Interviewer: The binder covers a helix and neighbouring strands on a single-stranded DNA-binding protein from Lactobacillales.

The target sequence is: MLNTVHLIGRLTEVVDLSYTPSGNAVGKFLLAVNRNYKNQDGEREADFLRCVIWKKGAEMLADMAVKGSLVRISGRLQTRTYENKNGQKVYVTEVLVTEFELLESRETTEKRKNNQANDTKEEPSINYPDRKENEVEDDDLPF

The starting minibinder is: GYRFNAEAETPLDWVRDLYMYHRSEGRRPRDFARWFFANGFARLLDISADEARRLIAEVKREQ

What does that surface offer?

Designer: The target's helix presents Lys56, Met60 and Met64, with Arg106 nearby. The binder's opening loop pairs backbone to backbone with the strand running from Thr98 to Leu102. Every structure and change in binding here is computed, and none is measured.

Interviewer: The binder's Leu18 rests on the target's Met60 and Met64. Is my colleague right that Leu18 to Tyr weakens binding?

Designer: Yes, the predicted loss is large. Tyrosine reaches both methionines, but the binder shifts, perhaps to accommodate the ring.

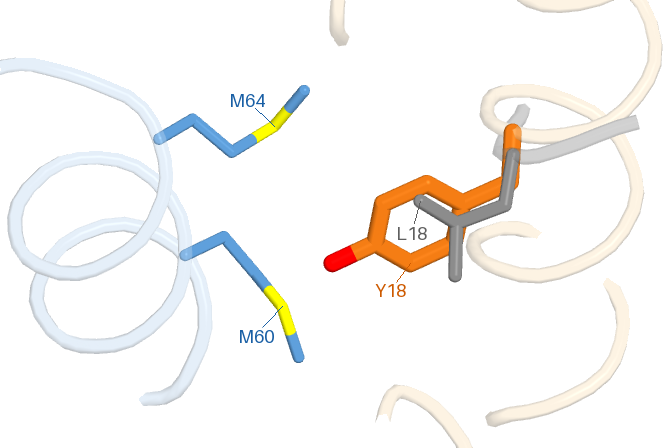
Leu18 to Tyr beside Met60 and Met64, with the old side chain gray, the new one orange and target residues blue. Throughout, dashed lines are the polar contacts of just the one model drawn; the discussion ignores those that don't recur across predictions.

Interviewer: Will the target be held less tightly after Leu18 to Arg, against those same methionines?

Designer: Yes, far less in the prediction. No reliable placement emerges. A long, charged side chain probably fits this greasy patch poorly.

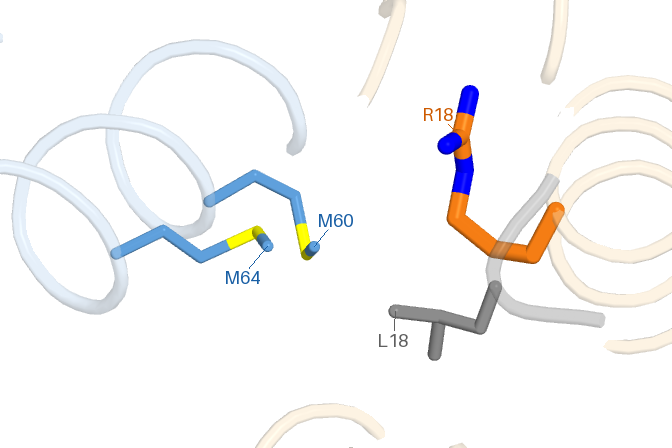
Leu18 to Arg beside the target's Met60 and Met64.

Interviewer: Phe41, in the binder's third helix, grazes the target's Asp63, Met64 and Arg106. What happens with Phe41 to Tyr?

Designer: Predicted binding increases, and this mutant becomes the parent sequence. Tyr41 packs against Met60 and hydrogen bonds to Arg106, so a hydroxyl seems to suit the patch's polar rim. The binder also shifts: its Tyr2 leaves Met60, Met64 and Phe100, its Phe4 gains Met64, and its Ala6 gains Ile53 and Val97.

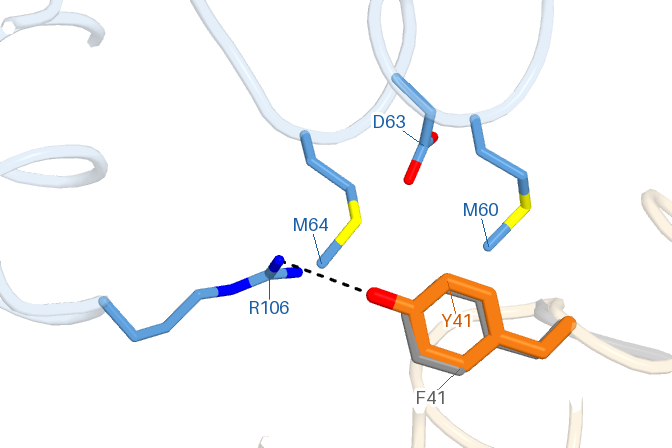
Phe41 to Tyr near the target's Met60, Asp63, Met64 and Arg106, with the old binder laid onto the new pose.

Interviewer: My colleague expects Tyr41 to His, at that contact with Met60 and Arg106, to bind more poorly. Does it?

Designer: Yes, much more poorly by the prediction. The binder has no dependable position. Histidine's smaller, more polar ring may cover Met60 inadequately.

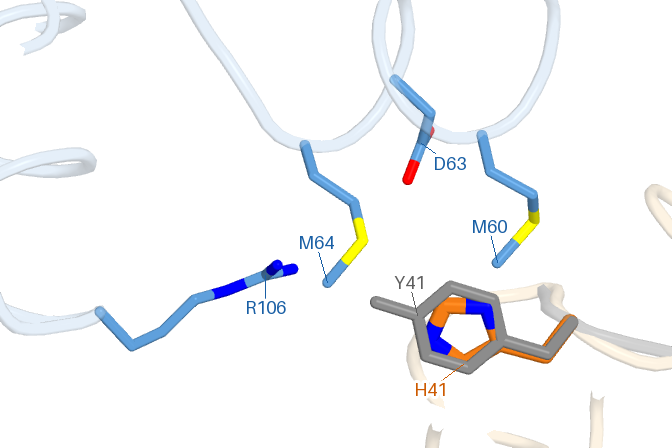
Tyr41 to His near the target's Met60, Asp63, Met64 and Arg106, with the mutant laid onto the earlier pose.

Interviewer: The binder's Arg3 forms a salt bridge with the target's Glu101, close to the like charge of Arg72. Does Arg3 to Met loosen binding?

Designer: Yes, the computed drop is large. Methionine lies against Glu99 and Glu101 without a salt bridge, though that alone may not explain the drop.

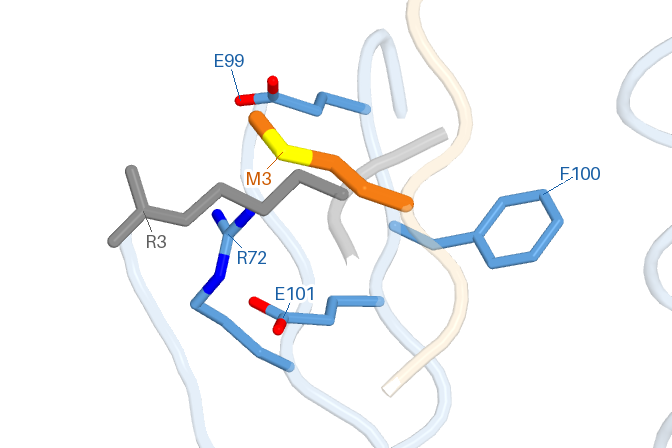
Arg3 to Met near the target's Arg72, Glu99, Phe100 and Glu101.

Interviewer: Ala38, in the binder's second helix, has no lasting target contact. What does Ala38 to Lys do?

Designer: Predicted binding falls sharply. Lysine makes no lasting contact either, but the binder's Tyr2, Phe4 and Ala6 revert to their starting contacts. The effect may be indirect.

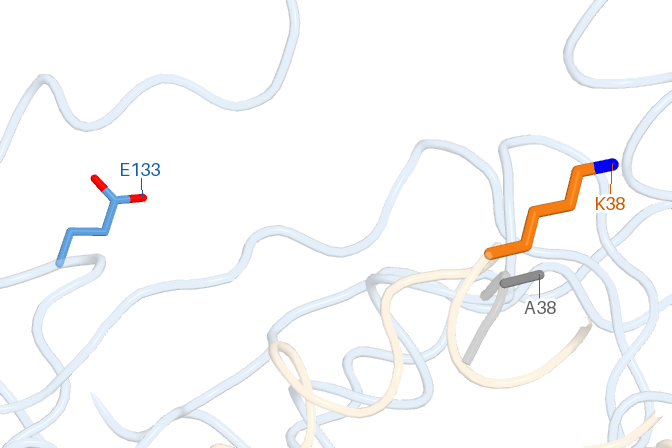
Ala38 to Lys with the target's Glu133.

Interviewer: Back to Tyr41, which meets Met60 and Arg106. Is Tyr41 to Thr weaker, as my colleague suspects?

Designer: Yes, it is predicted to be far weaker. The binding arrangement becomes uncertain. Threonine keeps a hydroxyl but presumably lacks the reach and broad face of a six-membered ring.

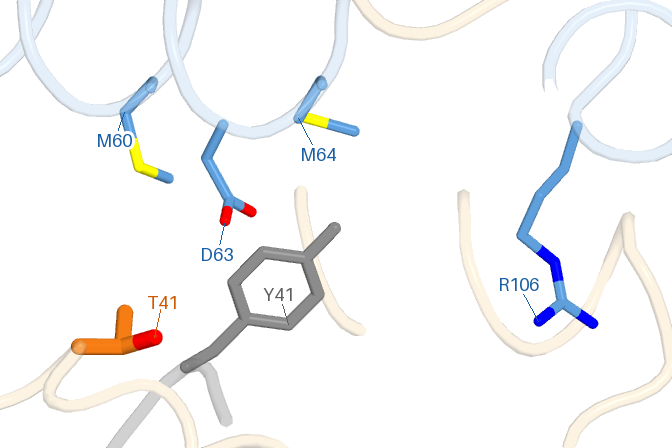
Tyr41 to Thr near the target's Met60, Asp63, Met64 and Arg106.

Interviewer: The binder's loop residue Arg27 just brushes the target's Arg106. Is the hold looser after Arg27 to Gly?

Designer: Yes, much looser in the model. That contact goes, and the opening loop again returns to its starting contacts. Glycine's flexibility might unsettle the binder.

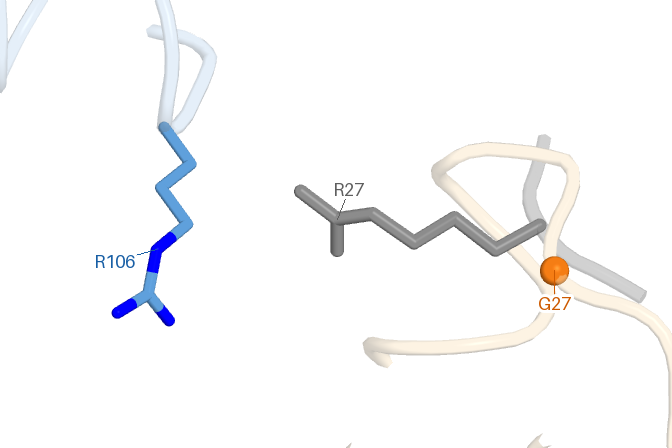
Arg27 to Gly near the target's Arg106.

Interviewer: Arg53, in the binder's fourth helix, makes no steady contact. What follows from Arg53 to Met?

Designer: Predicted binding stays put, and the parent sequence is kept. Methionine also stays off the target, which probably explains the indifference.

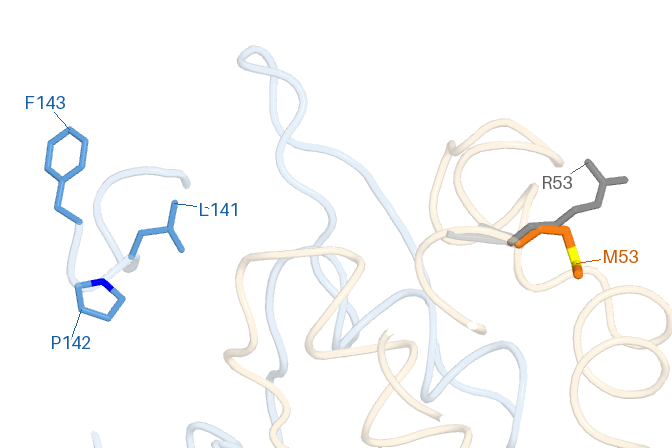
Arg53 to Met with the target's Leu141, Pro142 and Phe143.

Interviewer: The binder's loop residue Asp46 also lacks a steady contact. My colleague thinks Asp46 to Gly binds worse. Is that so?

Designer: No, predicted binding is comparable, so the edit is not kept. Glycine adds no contact itself, and although the binder's Leu44 picks up Glu59, that apparently matters little.

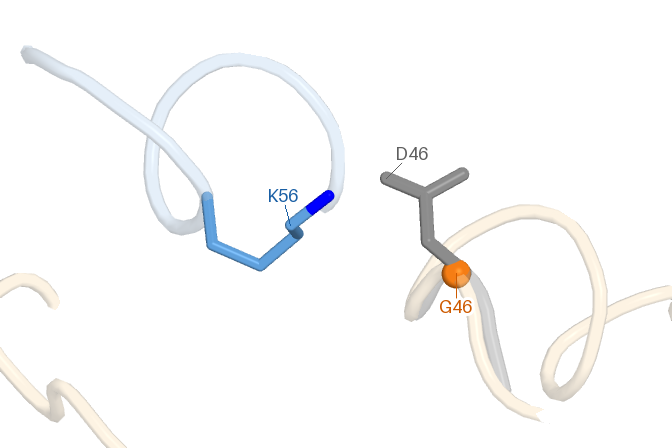
Asp46 to Gly near the target's Lys56.

Interviewer: Glu9, in the binder's opening loop, lightly touches the target's Lys55. Will binding weaken after Glu9 to Gln?

Designer: Yes, the expected loss is large. Glutamine loses that touch, and Tyr2, Phe4 and Ala6 revert as before. The negative charge may help position the loop near Lys55.

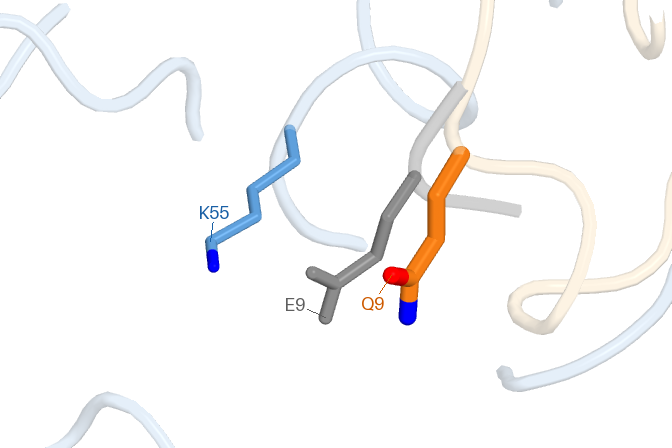
Glu9 to Gln near the target's Lys55.

Interviewer: Asp17, in the binder's first helix, has no regular target partner. What happens with Asp17 to Gln?

Designer: Predicted binding increases, and this mutant is the new parent sequence, retaining Tyr41. Gln17 has no partner either, while the binder's Ala6 loses Val97 and its Trp14 loses Phe100, so contacts don't explain the gain. Glutamine suits helices better than aspartate, which might help.

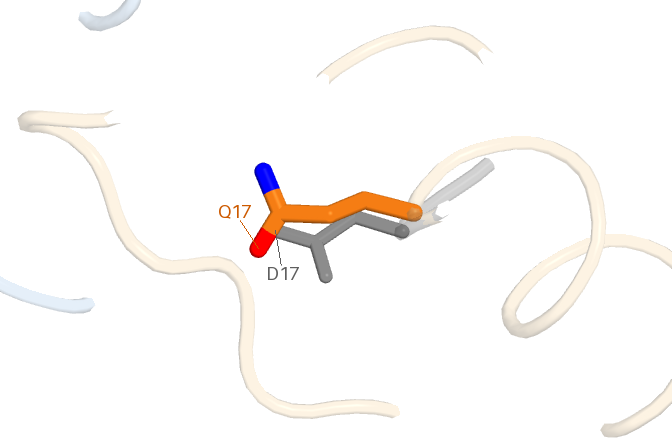
Asp17 to Gln, with no target residue close enough to draw.

Interviewer: The binder's Trp14 lies against the target's Lys56, Gly57 and Met60. Is my colleague right to expect weaker binding from Trp14 to Val?

Designer: Yes, far weaker in the prediction. Valine keeps Lys56 and Met60 but misses Gly57, and the binder's Tyr41 and Leu44 both lose Met60. The broad ring probably fills space over the glycine and supports neighbouring packing.

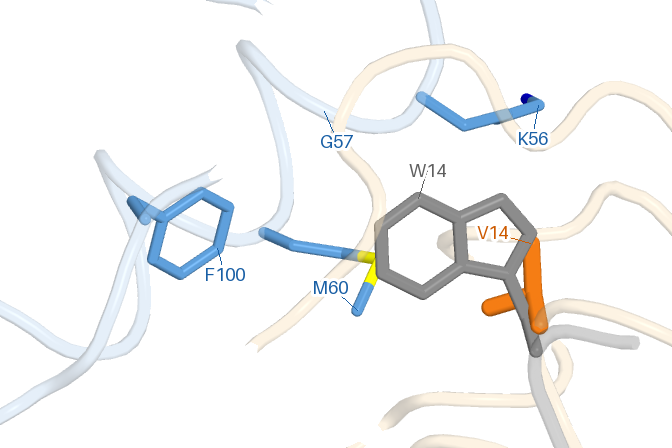
Trp14 to Val near the target's Lys56, Gly57, Met60 and Phe100.

Interviewer: The binder's Gly1 skims the target's Glu101 and Leu102. Is the target bound less tightly after Gly1 to His?

Designer: No, about equally tightly in the model, and the parent sequence stands. Histidine packs against Glu101 and Leu103 and hydrogen bonds to the Leu102 backbone. Contacts at a mobile chain end may be worth little.

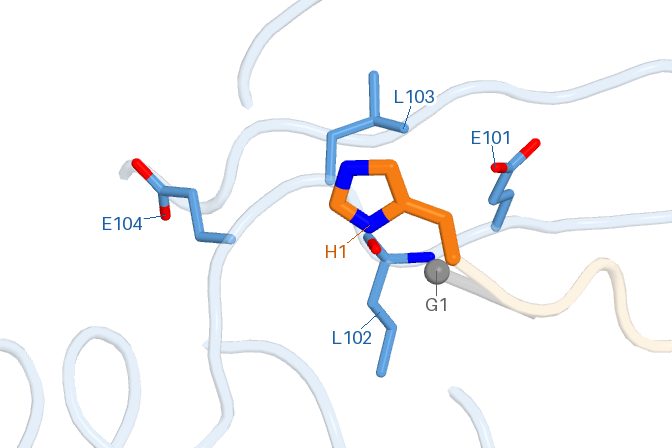
Gly1 to His near the target's Glu101, Leu102, Leu103 and Glu104.

Interviewer: The binder's Glu25 hydrogen bonds to the backbone of the target's Arg106. What does Glu25 to Leu do?

Designer: Predicted binding decreases. Leucine makes no steady contact and its side chain cannot hydrogen bond, which likely accounts for the loss.

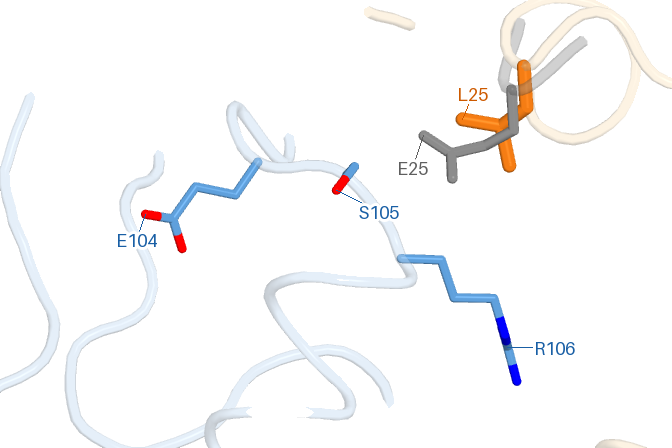
Glu25 to Leu near the target's Glu104, Ser105 and Arg106.

Interviewer: The binder's Arg3 now lies against Glu99 and still pairs with Glu101. Does Arg3 to Val bind more poorly, as my colleague thinks?

Designer: No, predicted binding is comparable, and arginine stays. Valine touches both glutamates, as methionine does, so the salt bridge looks dispensable. Valine's preference for strand-like backbones might explain the difference, though the two mutants have different parent sequences.

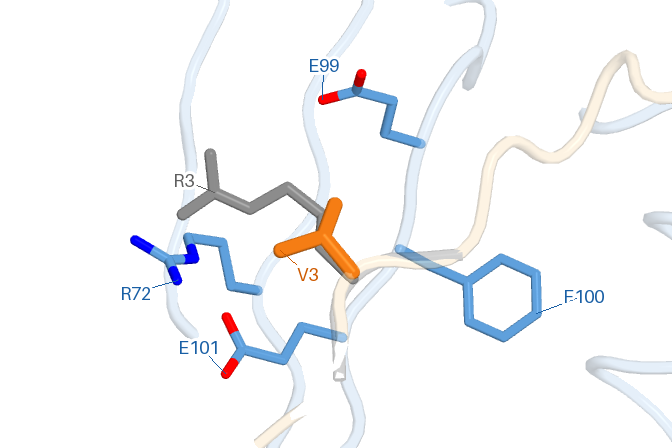
Arg3 to Val near the target's Arg72, Glu99, Phe100 and Glu101.

Interviewer: The binder's Leu18 now only grazes Met60 and Met64. Will Leu18 to Trp loosen the hold?

Designer: Yes, greatly, according to the prediction. Tryptophan packs against Met60, but the binder's Tyr41 loses Met60 and its Leu45 loses Lys56. Together with tyrosine and arginine, this suggests little room for anything larger than leucine.

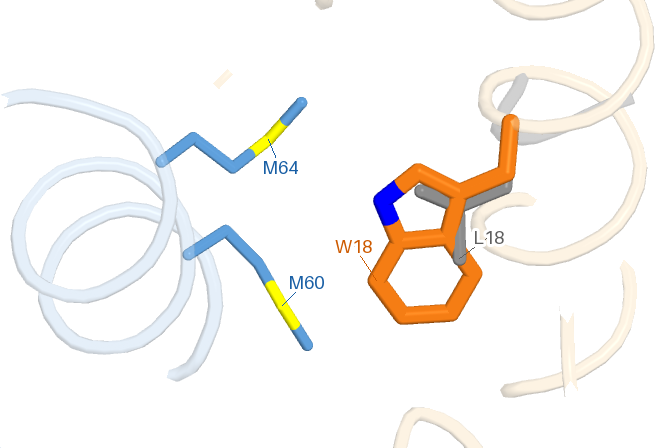
Leu18 to Trp beside the target's Met60 and Met64.

Interviewer: Leu45, in the binder's third helix, sits against the target's Lys56 and Met60. What happens with Leu45 to Asn?

Designer: Computed binding decreases. Asparagine hardly reaches either residue, and a new salt bridge from the binder's Asp46 to Lys56 does not compensate. Methionine and the lysine's carbon chain probably prefer a nonpolar partner.

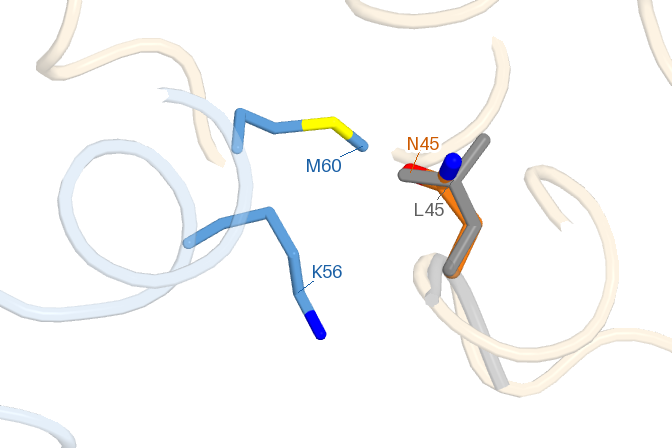
Leu45 to Asn near the target's Lys56 and Met60, with the old binder laid onto the new pose.

Interviewer: Which design is best overall?

Designer: The one carrying Phe41 to Tyr and Asp17 to Gln. It is predicted to bind better than the starting design, with a confidently modelled interface.

Its sequence is: GYRFNAEAETPLDWVRQLYMYHRSEGRRPRDFARWFFANGYARLLDISADEARRLIAEVKREQ

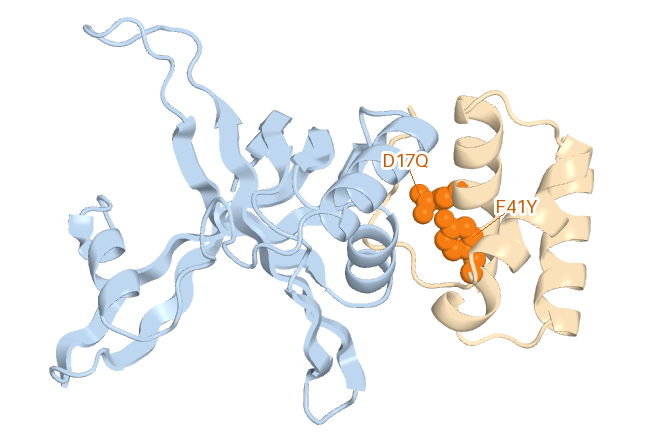
The final complex, with the target pale blue, the binder pale orange and side chains that differ from the start as orange spheres.

Interviewer: What does this target want from a binder?

Designer: The predictions favor nonpolar cover around the target's Lys56 and Met60, from the binder's broad Trp14, aromatic Tyr41, Leu44 and Leu45, with a modestly sized Leu18 alongside. Tyr41 keeps its Met60 packing in the final model, though its hydrogen bond to Arg106 is no longer evident.

The binder's Phe4 and Tyr21 cover Met64, while Phe4 and Ala6 pair with the backbone of Phe100 and Thr98. Polar Glu25 and Asn39 hydrogen bond to Arg106. Of these positions, only 25 is tested by an edit.

Away from the main contacts, the predictions favor glutamine at binder position 17 and keeping Glu9, Arg27 and Ala38. They argue against enlarging Leu18, shrinking Trp14, placing small polar residues at 41 or 45, and putting leucine at 25 or methionine at 3.